Side-chain substitutions in a minibinder against ribulose-phosphate 3-epimerase

The starting design was an 86-residue minibinder that lay along a strand of ribulose-phosphate 3-epimerase from Pseudomonadota and covered the neighbouring helix. All structures and outcomes described here were computed, not measured in an experiment.

Target sequence: MVKPVDRIVPDFAAAGASIITFHPEASEHVDRTLQLIKENGCKAGLVFNPATPLSYLDYVMDKLDVILLMSVNPGFGGQSFIPQTLDKLREVRRRIDESGFDIRLEVDGA

Starting design: RRLLRRRTDIPGHITLGEQLEMFFRLYAEVYRRDGRLTDADRRAVAREVERRFRAAGEPYLRTSDDESRIYQALFERLARRDGYPR

Here is the predicted structure of the unmutated complex.
Amino acid sequence: MVKPVDRIVPDFAAAGASIITFHPEASEHVDRTLQLIKENGCKAGLVFNPATPLSYLDYVMDKLDVILLMSVNPGFGGQSFIPQTLDKLREVRRRIDESGFDIRLEVDGA
Amino acid sequence: RRLLRRRTDIPGHITLGEQLEMFFRLYAEVYRRDGRLTDADRRAVAREVERRFRAAGEPYLRTSDDESRIYQALFERLARRDGYPR
């Protein structure tokens, strides 16, 4: 029902979504999915699990409104901010700053 | 140095992925059992999705009340268009 992610984007927009983020692993063509979200009047973004590689950002920064980083893996001795997340946050901030695009960097968890 | 921003609370933010599939499966179970989804059911499903992902050690994106309202609206729209899930 929810895969491939592209087919349901217009339905989410019609249901009241204004910002649509997705895990890049769920899309066959990340740049196309981002563009489709924006064409439906929504802000578009990517969600990175702790292990998701940042290489997914390499060629889509001009299409992003939001980058969301997951800060913890659930089920590991409590919900703490892991040190690898801090390294990932710093690298994403650097890429955003160098890109010149207005991209919101967010973290979820803790 | 200010490195962190909390997830935006802007209404209408949704995330596509495996969490949404779990929401829809549980919505379908409630709908099959009761013939409708109440606000209490919607909130209970959100808690159950979080519990299952955390118990399995899966990454979990906290789902706001506003997000779950959109998920329910989409579920009902698709059910009307495509028929009720099994």
């Amino acid at each position: 029902m929810v895969k491939p992610v592209d087919r349901i984007v217009p339905d989410f927009a019609a249901a009241g979504a204004s910002i649509i983020t997705f895990h890049p692993e769920a899309s066959e063509h990340v740049d196309r999915t981002l563009q489709l979200i924006k064409e439906n009047g929504c802000k578009a973004g990517l969600v990175f699990n702790p292990a998701t590689p940042l290489s997914y950002l390499d060629y889509v920064m001009d299409k992003l409104d939001v980058i969301l980083l997951m800060s913890v893996n659930p089920g590991f001795g409590g919900q703490s901010f892991i040190p690898q997340t801090l390294d990932k946050l710093r690298e994403v901030r650097r890429r955003i700053d160098e890109s010149g695009f207005d991209i919101r960097l967010e973290v979820d968890g803790a | 140095r200010r490195l962190l921003r909390r997830r935006t609370d802007i209404p209408g933010h949704i995330t596509l992925g495996e969490q949404l599939e779990m929401f829809f499966r549980l919505y379908a179970e409630v709908y099959r059992r009761d013939g409708r989804l109440t606000d209490a059911d919607r909130r209970a499903v959100a808690r159950e999705v979080e519990r299952r992902f955390r118990a399995a050690g899966e990454p979990y994106l906290r789902t706001s009340d506003d997000e779950s309202r959109i998920y329910q609206a989409l579920f009902e729209r698709l059910a009307r268009r495509d028929g009720y899930p099994r």

Binder residues G12, I14 and L16 made backbone hydrogen bonds with the target strand at S18, I19 and T21. On the target helix, F12 was surrounded by the binder's I14, L16, L20, I70, Y71 and L74, while target D11 formed salt bridges with binder R77 and R81. Binder loops reached further across the sheet, to target L68, M70 and D108. Each mutant was made from, and compared with, the best design so far, called the template.

1. Y60W, in a binder loop, left predicted affinity about the same. The tyrosine only grazed target M70 and P74, and tryptophan added just a glancing contact with G75. The larger ring apparently found nowhere to bury itself, and Y60 stayed.

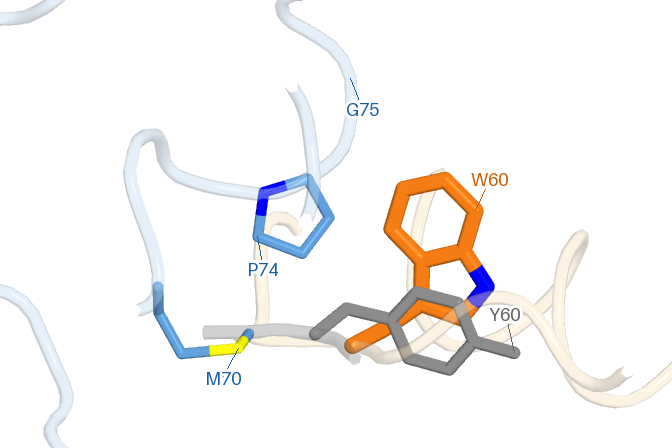
Y60W is shown with the old side chain in gray, the new one in orange, and target M70, P74 and G75 in blue. Each close-up shows one of several predicted models, with close polar atoms joined by dashes; the text counts only contacts that most of the models share.

2. I70N, in the binder's third helix, was predicted to impair binding. Isoleucine had rested against target F12, A15 and G16. The mutant could not be placed reliably, so its contacts were unknown, but a polar amide was probably a poor match for this nonpolar patch. The template kept I70.

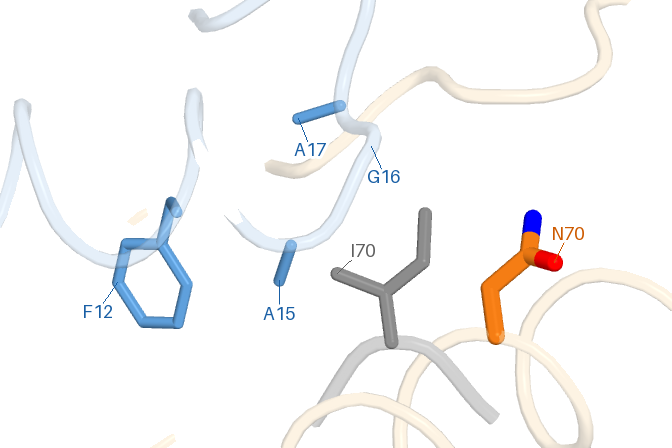
I70N is shown beside target F12, A15, G16 and A17.

3. With T15V, in the binder strand, the modelled interface was neither better nor worse. Valine preserved threonine's packing against target V47 but had no hydroxyl to hydrogen-bond with target T21. That bond seemed to bring little net benefit, and the substitution was not carried forward.

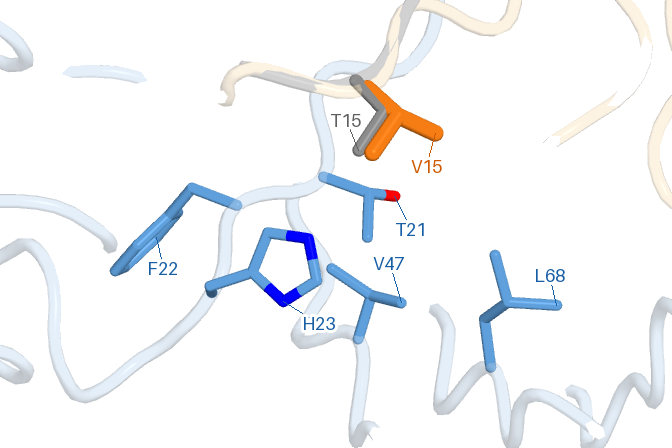
T15V appears with target T21, F22, H23, V47 and L68.

4. Predicted affinity held steady with I10D, in the loop before the binder strand. Isoleucine had only brushed target I19, whereas aspartate packed against it and formed a salt bridge with target R104. However, the new charge lay near target E106, binder L4 lost contact with target L89, and binder R5 lost its backbone hydrogen bond to target V107. Gains and losses may have cancelled, and I10 remained.

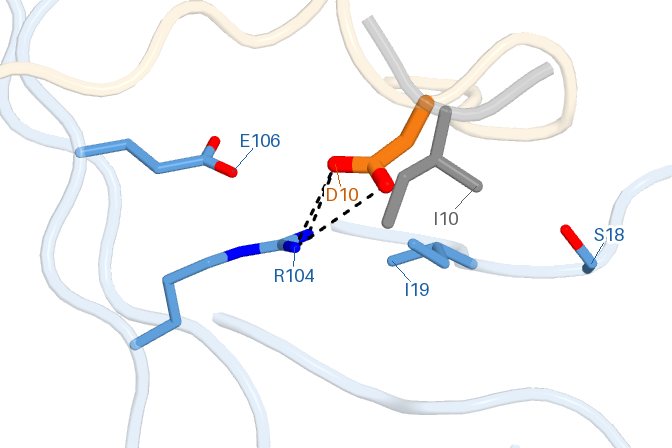
I10D is drawn near target S18, I19, R104 and E106.

5. I14V, in the binder strand, was predicted to improve binding. Valine, one carbon smaller, kept the same packing against target F12, A17 and I20 and the same backbone bonds to I19 and T21. Elsewhere, binder I70 gained contact with target A17, while binder L4 left target L89. The smaller side chain may have let its neighbours settle closer, though its own contacts did not explain the gain. This mutant became the template.

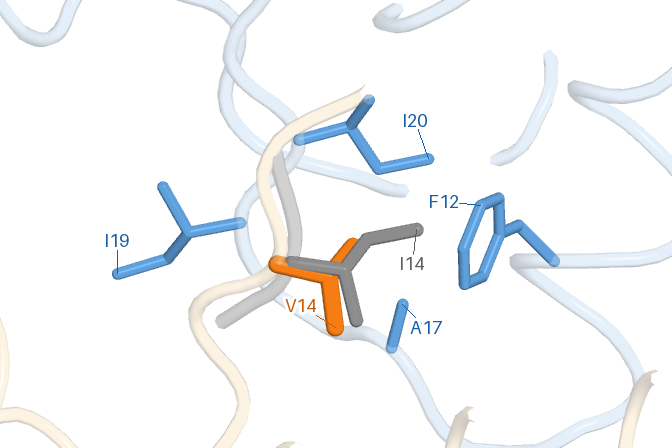
I14V is shown among target F12, A17, I19 and I20.

6. Predicted affinity rose with L74V, in the third helix. Leucine had touched target I8, D11 and F12; valine kept D11 and F12, and binder L78 took over the contact with I8. Packing was lost between binder I10, L16 and I70 and target E106, F22 and A15, respectively. A shorter side chain plausibly let the binder and target helices fit together better despite those losses. V74 joined V14 in the template.

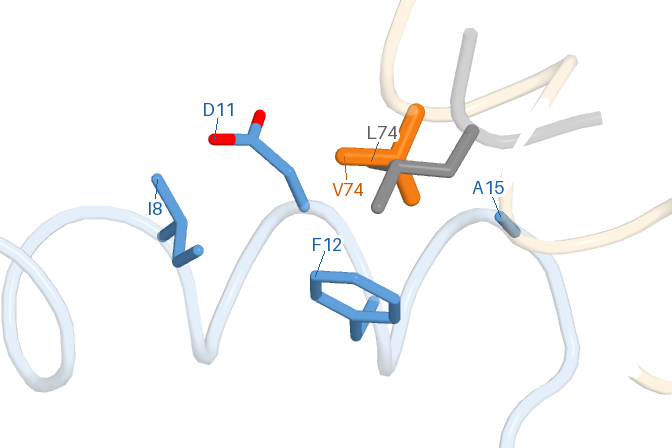
L74V is drawn against target I8, D11, F12 and A15.

7. R81H, further along that helix, made no clear difference to predicted binding. Arginine's salt bridge with target D11 disappeared, and the shorter, mostly neutral histidine found no lasting partner. Binder L78 also lost target I8, while binder R5 gained a backbone bond to target V107. Binder R77 may have been enough to pair with D11. The template retained R81.

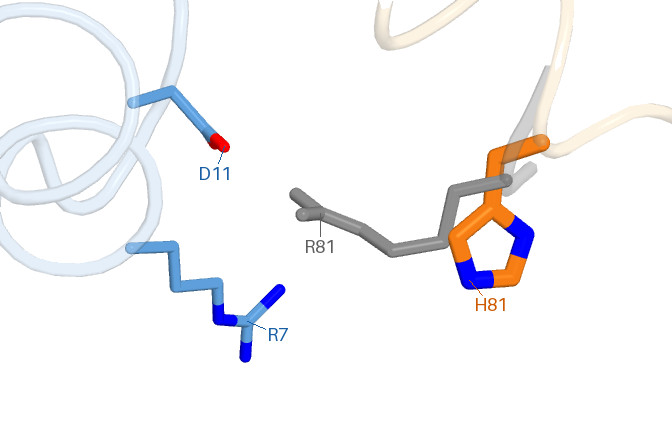
R81H appears with target R7 and D11.

8. I70Q was expected to reduce affinity. In this template isoleucine packed against target F12, whereas glutamine lay against target A17 and hydrogen-bonded to its backbone. Binder R77 gained packing with target D11, but binder L78 lost target I8. Together with I70N, this suggested that the position needed a nonpolar side chain beside F12, which a new hydrogen bond could not replace. I70 was kept.

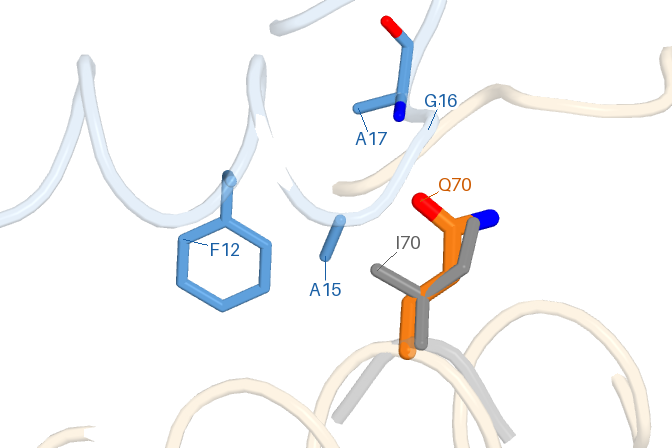
I70Q is shown next to target F12, A15, G16 and A17.

9. V14A left the modelled interface about as good as before. Alanine gave up valine's contacts with target A17 and I20 but still touched F12 and kept the backbone pairing with I19 and T21, while binder I10 gained packing against target I19. Backbone pairing and a compact side chain seemed to matter more here than extensive packing. The template stayed with V14.

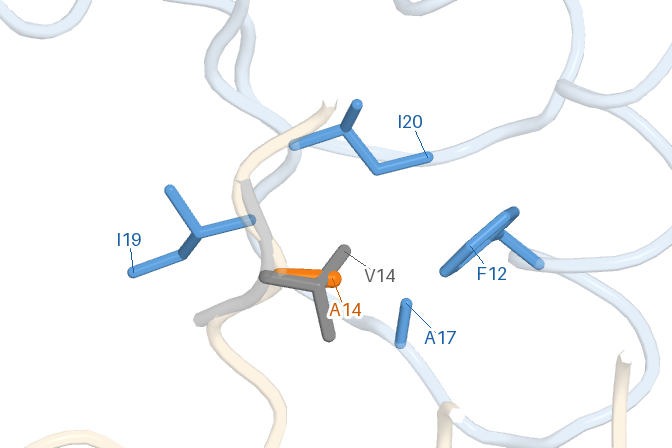
V14A is drawn with target F12, A17, I19 and I20.

10. R2K, near the binder's N-terminus, had no appreciable effect on predicted affinity. Neither side chain held a persistent contact with the target, and the positive charge was conserved, so the interface probably had little to respond to. The substitution was not adopted.

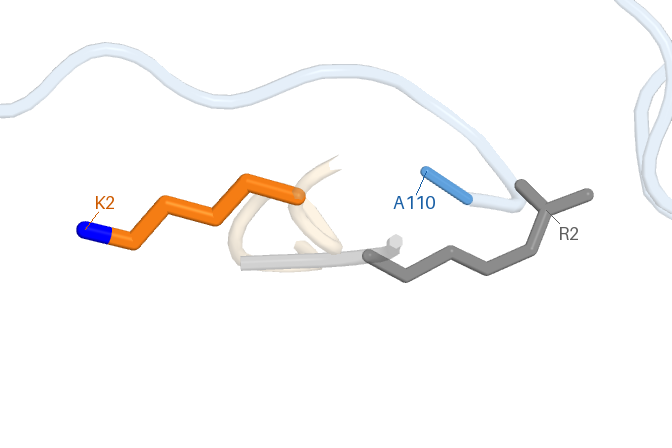
R2K is shown with target A110.

11. Predicted binding was essentially unchanged by P59T, in a binder loop. Proline only skimmed target N49, P50 and M70 in this template, while threonine packed against M70. Binder R5 and H13 gained hydrogen bonds to target V107 and E106, respectively, and binder T15 gained packing with target V47. The contacts did not explain why these additions brought no benefit, and P59 remained.

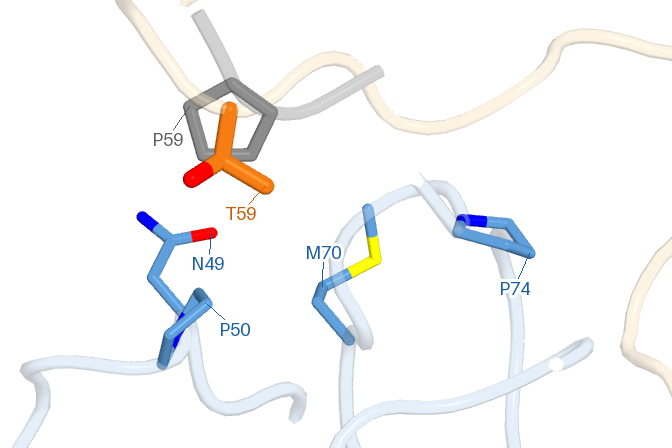
P59T appears near target N49, P50, M70 and P74.

12. Y60F was expected neither to enhance nor to reduce affinity. Without its hydroxyl, the ring still only brushed target M70, and it traded a faint contact with target P74 for equally faint ones with G109 and A110. As with tryptophan, the position looked peripheral, and the template was unchanged.

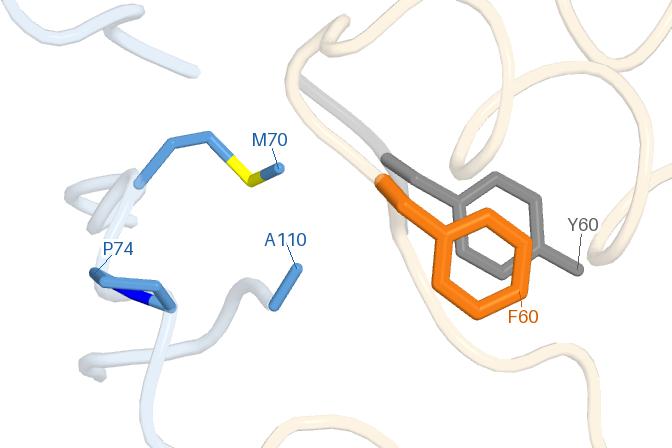
Y60F is drawn beside target M70, P74 and A110.

13. With L61V, in the same loop, predicted affinity stayed level. Leucine had reached target L68, M70 and D108, but valine reached only M70. Binder R5 gained a backbone bond to target V107, and binder I10 gained contact with target E106. Either these compensated or the lost packing was worth little. L61 was retained.

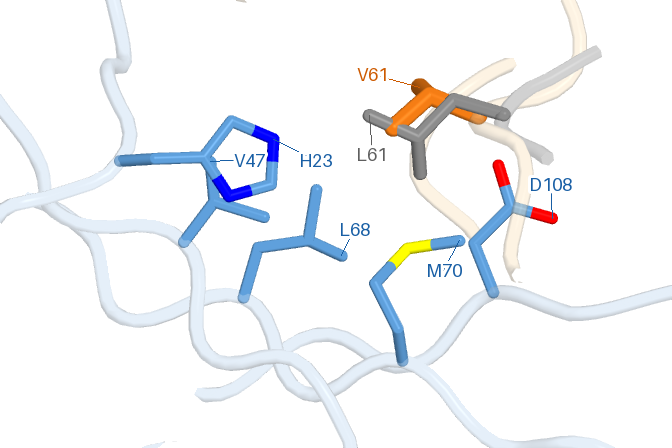
L61V is shown with target H23, V47, L68, M70 and D108.

14. H13Y, in the binder strand, was predicted to boost binding. Histidine had packed against target I19 and T21 and hydrogen-bonded to T21. Tyrosine kept that packing, extended it to target E106, and made its hydrogen bond with E106 instead. The longer side chain probably suited this site because its ring could cover the sheet while its hydroxyl reached the carboxylate. Y13 entered the template.

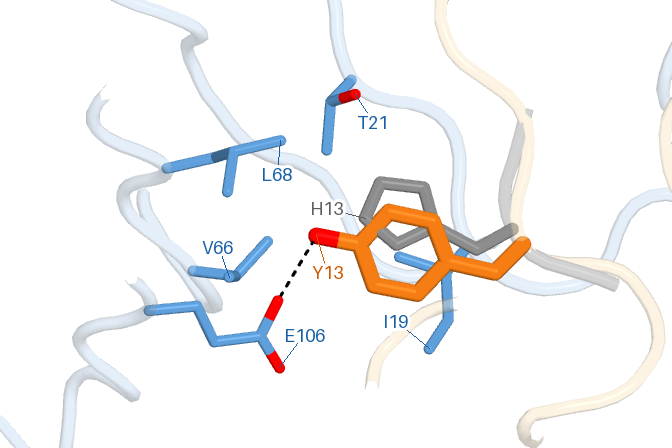
H13Y appears with target I19, T21, V66, L68 and E106.

15. The modelled interface deteriorated with V74I. Isoleucine kept valine's contacts with target D11 and F12 and added A15, but binder L78 lost target I8 and binder R81 lost its salt bridge with target D11. Both leucine and isoleucine thus fared worse than valine, suggesting that extra bulk here kept the later turns of the helix from seating well. V74 stayed.

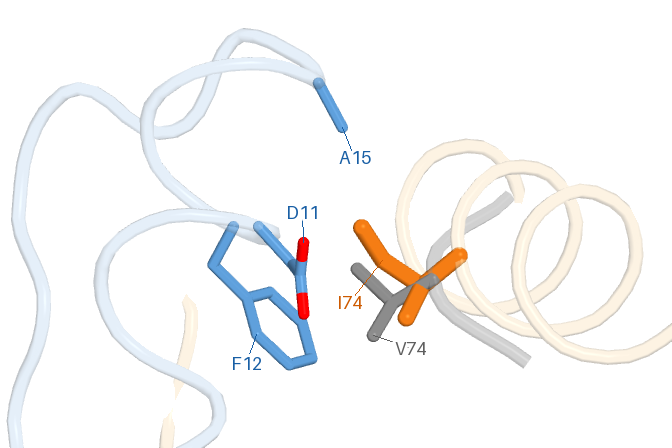
V74I is drawn against target D11, F12 and A15.

16. R54I, in the binder's second helix, left predicted binding much as it was. Arginine made only marginal contact with target P74 and A110 in this template, and isoleucine made none that persisted. The position appeared to contribute little, and R54 was kept.

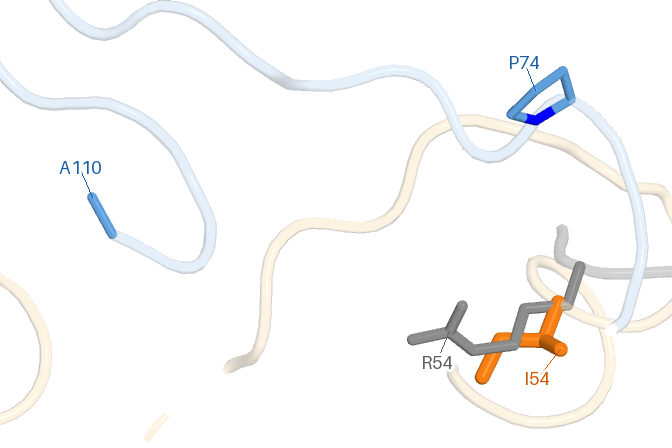
R54I is shown near target P74 and A110.

The best design overall combined H13Y, I14V and L74V. Its interface was modelled with confidence, and its predicted binding was far better than that of the starting design.

Final design: RRLLRRRTDIPGYVTLGEQLEMFFRLYAEVYRRDGRLTDADRRAVAREVERRFRAAGEPYLRTSDDESRIYQAVFERLARRDGYPR

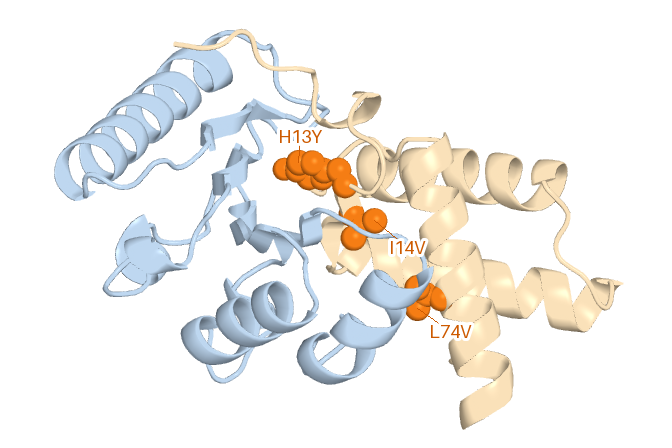
The whole final complex is shown with the target in pale blue, the binder in pale orange, and the side chains changed by H13Y, I14V and L74V as orange spheres.

For this target, the predictions favored a binder that paired its backbone with the target strand from S18 to T21 and enclosed target F12 with hydrophobic side chains, here from binder positions 14, 16, 20, 70, 71 and 74. Fit appeared to count for more than bulk, with a compact valine or alanine preferred at binder position 14 and valine at 74. Binder position 70 did best with nonpolar isoleucine, and position 13 with a tyrosine able to lie over target I19 and T21 and hydrogen-bond to E106.

The predictions disfavored polar amides at binder position 70, isoleucine at 14, and leucine or isoleucine at 74. They were largely indifferent to the substitutions tried at binder positions 2, 10, 15, 54, 59, 60, 61 and 81, even when a salt bridge or hydrogen bond came or went.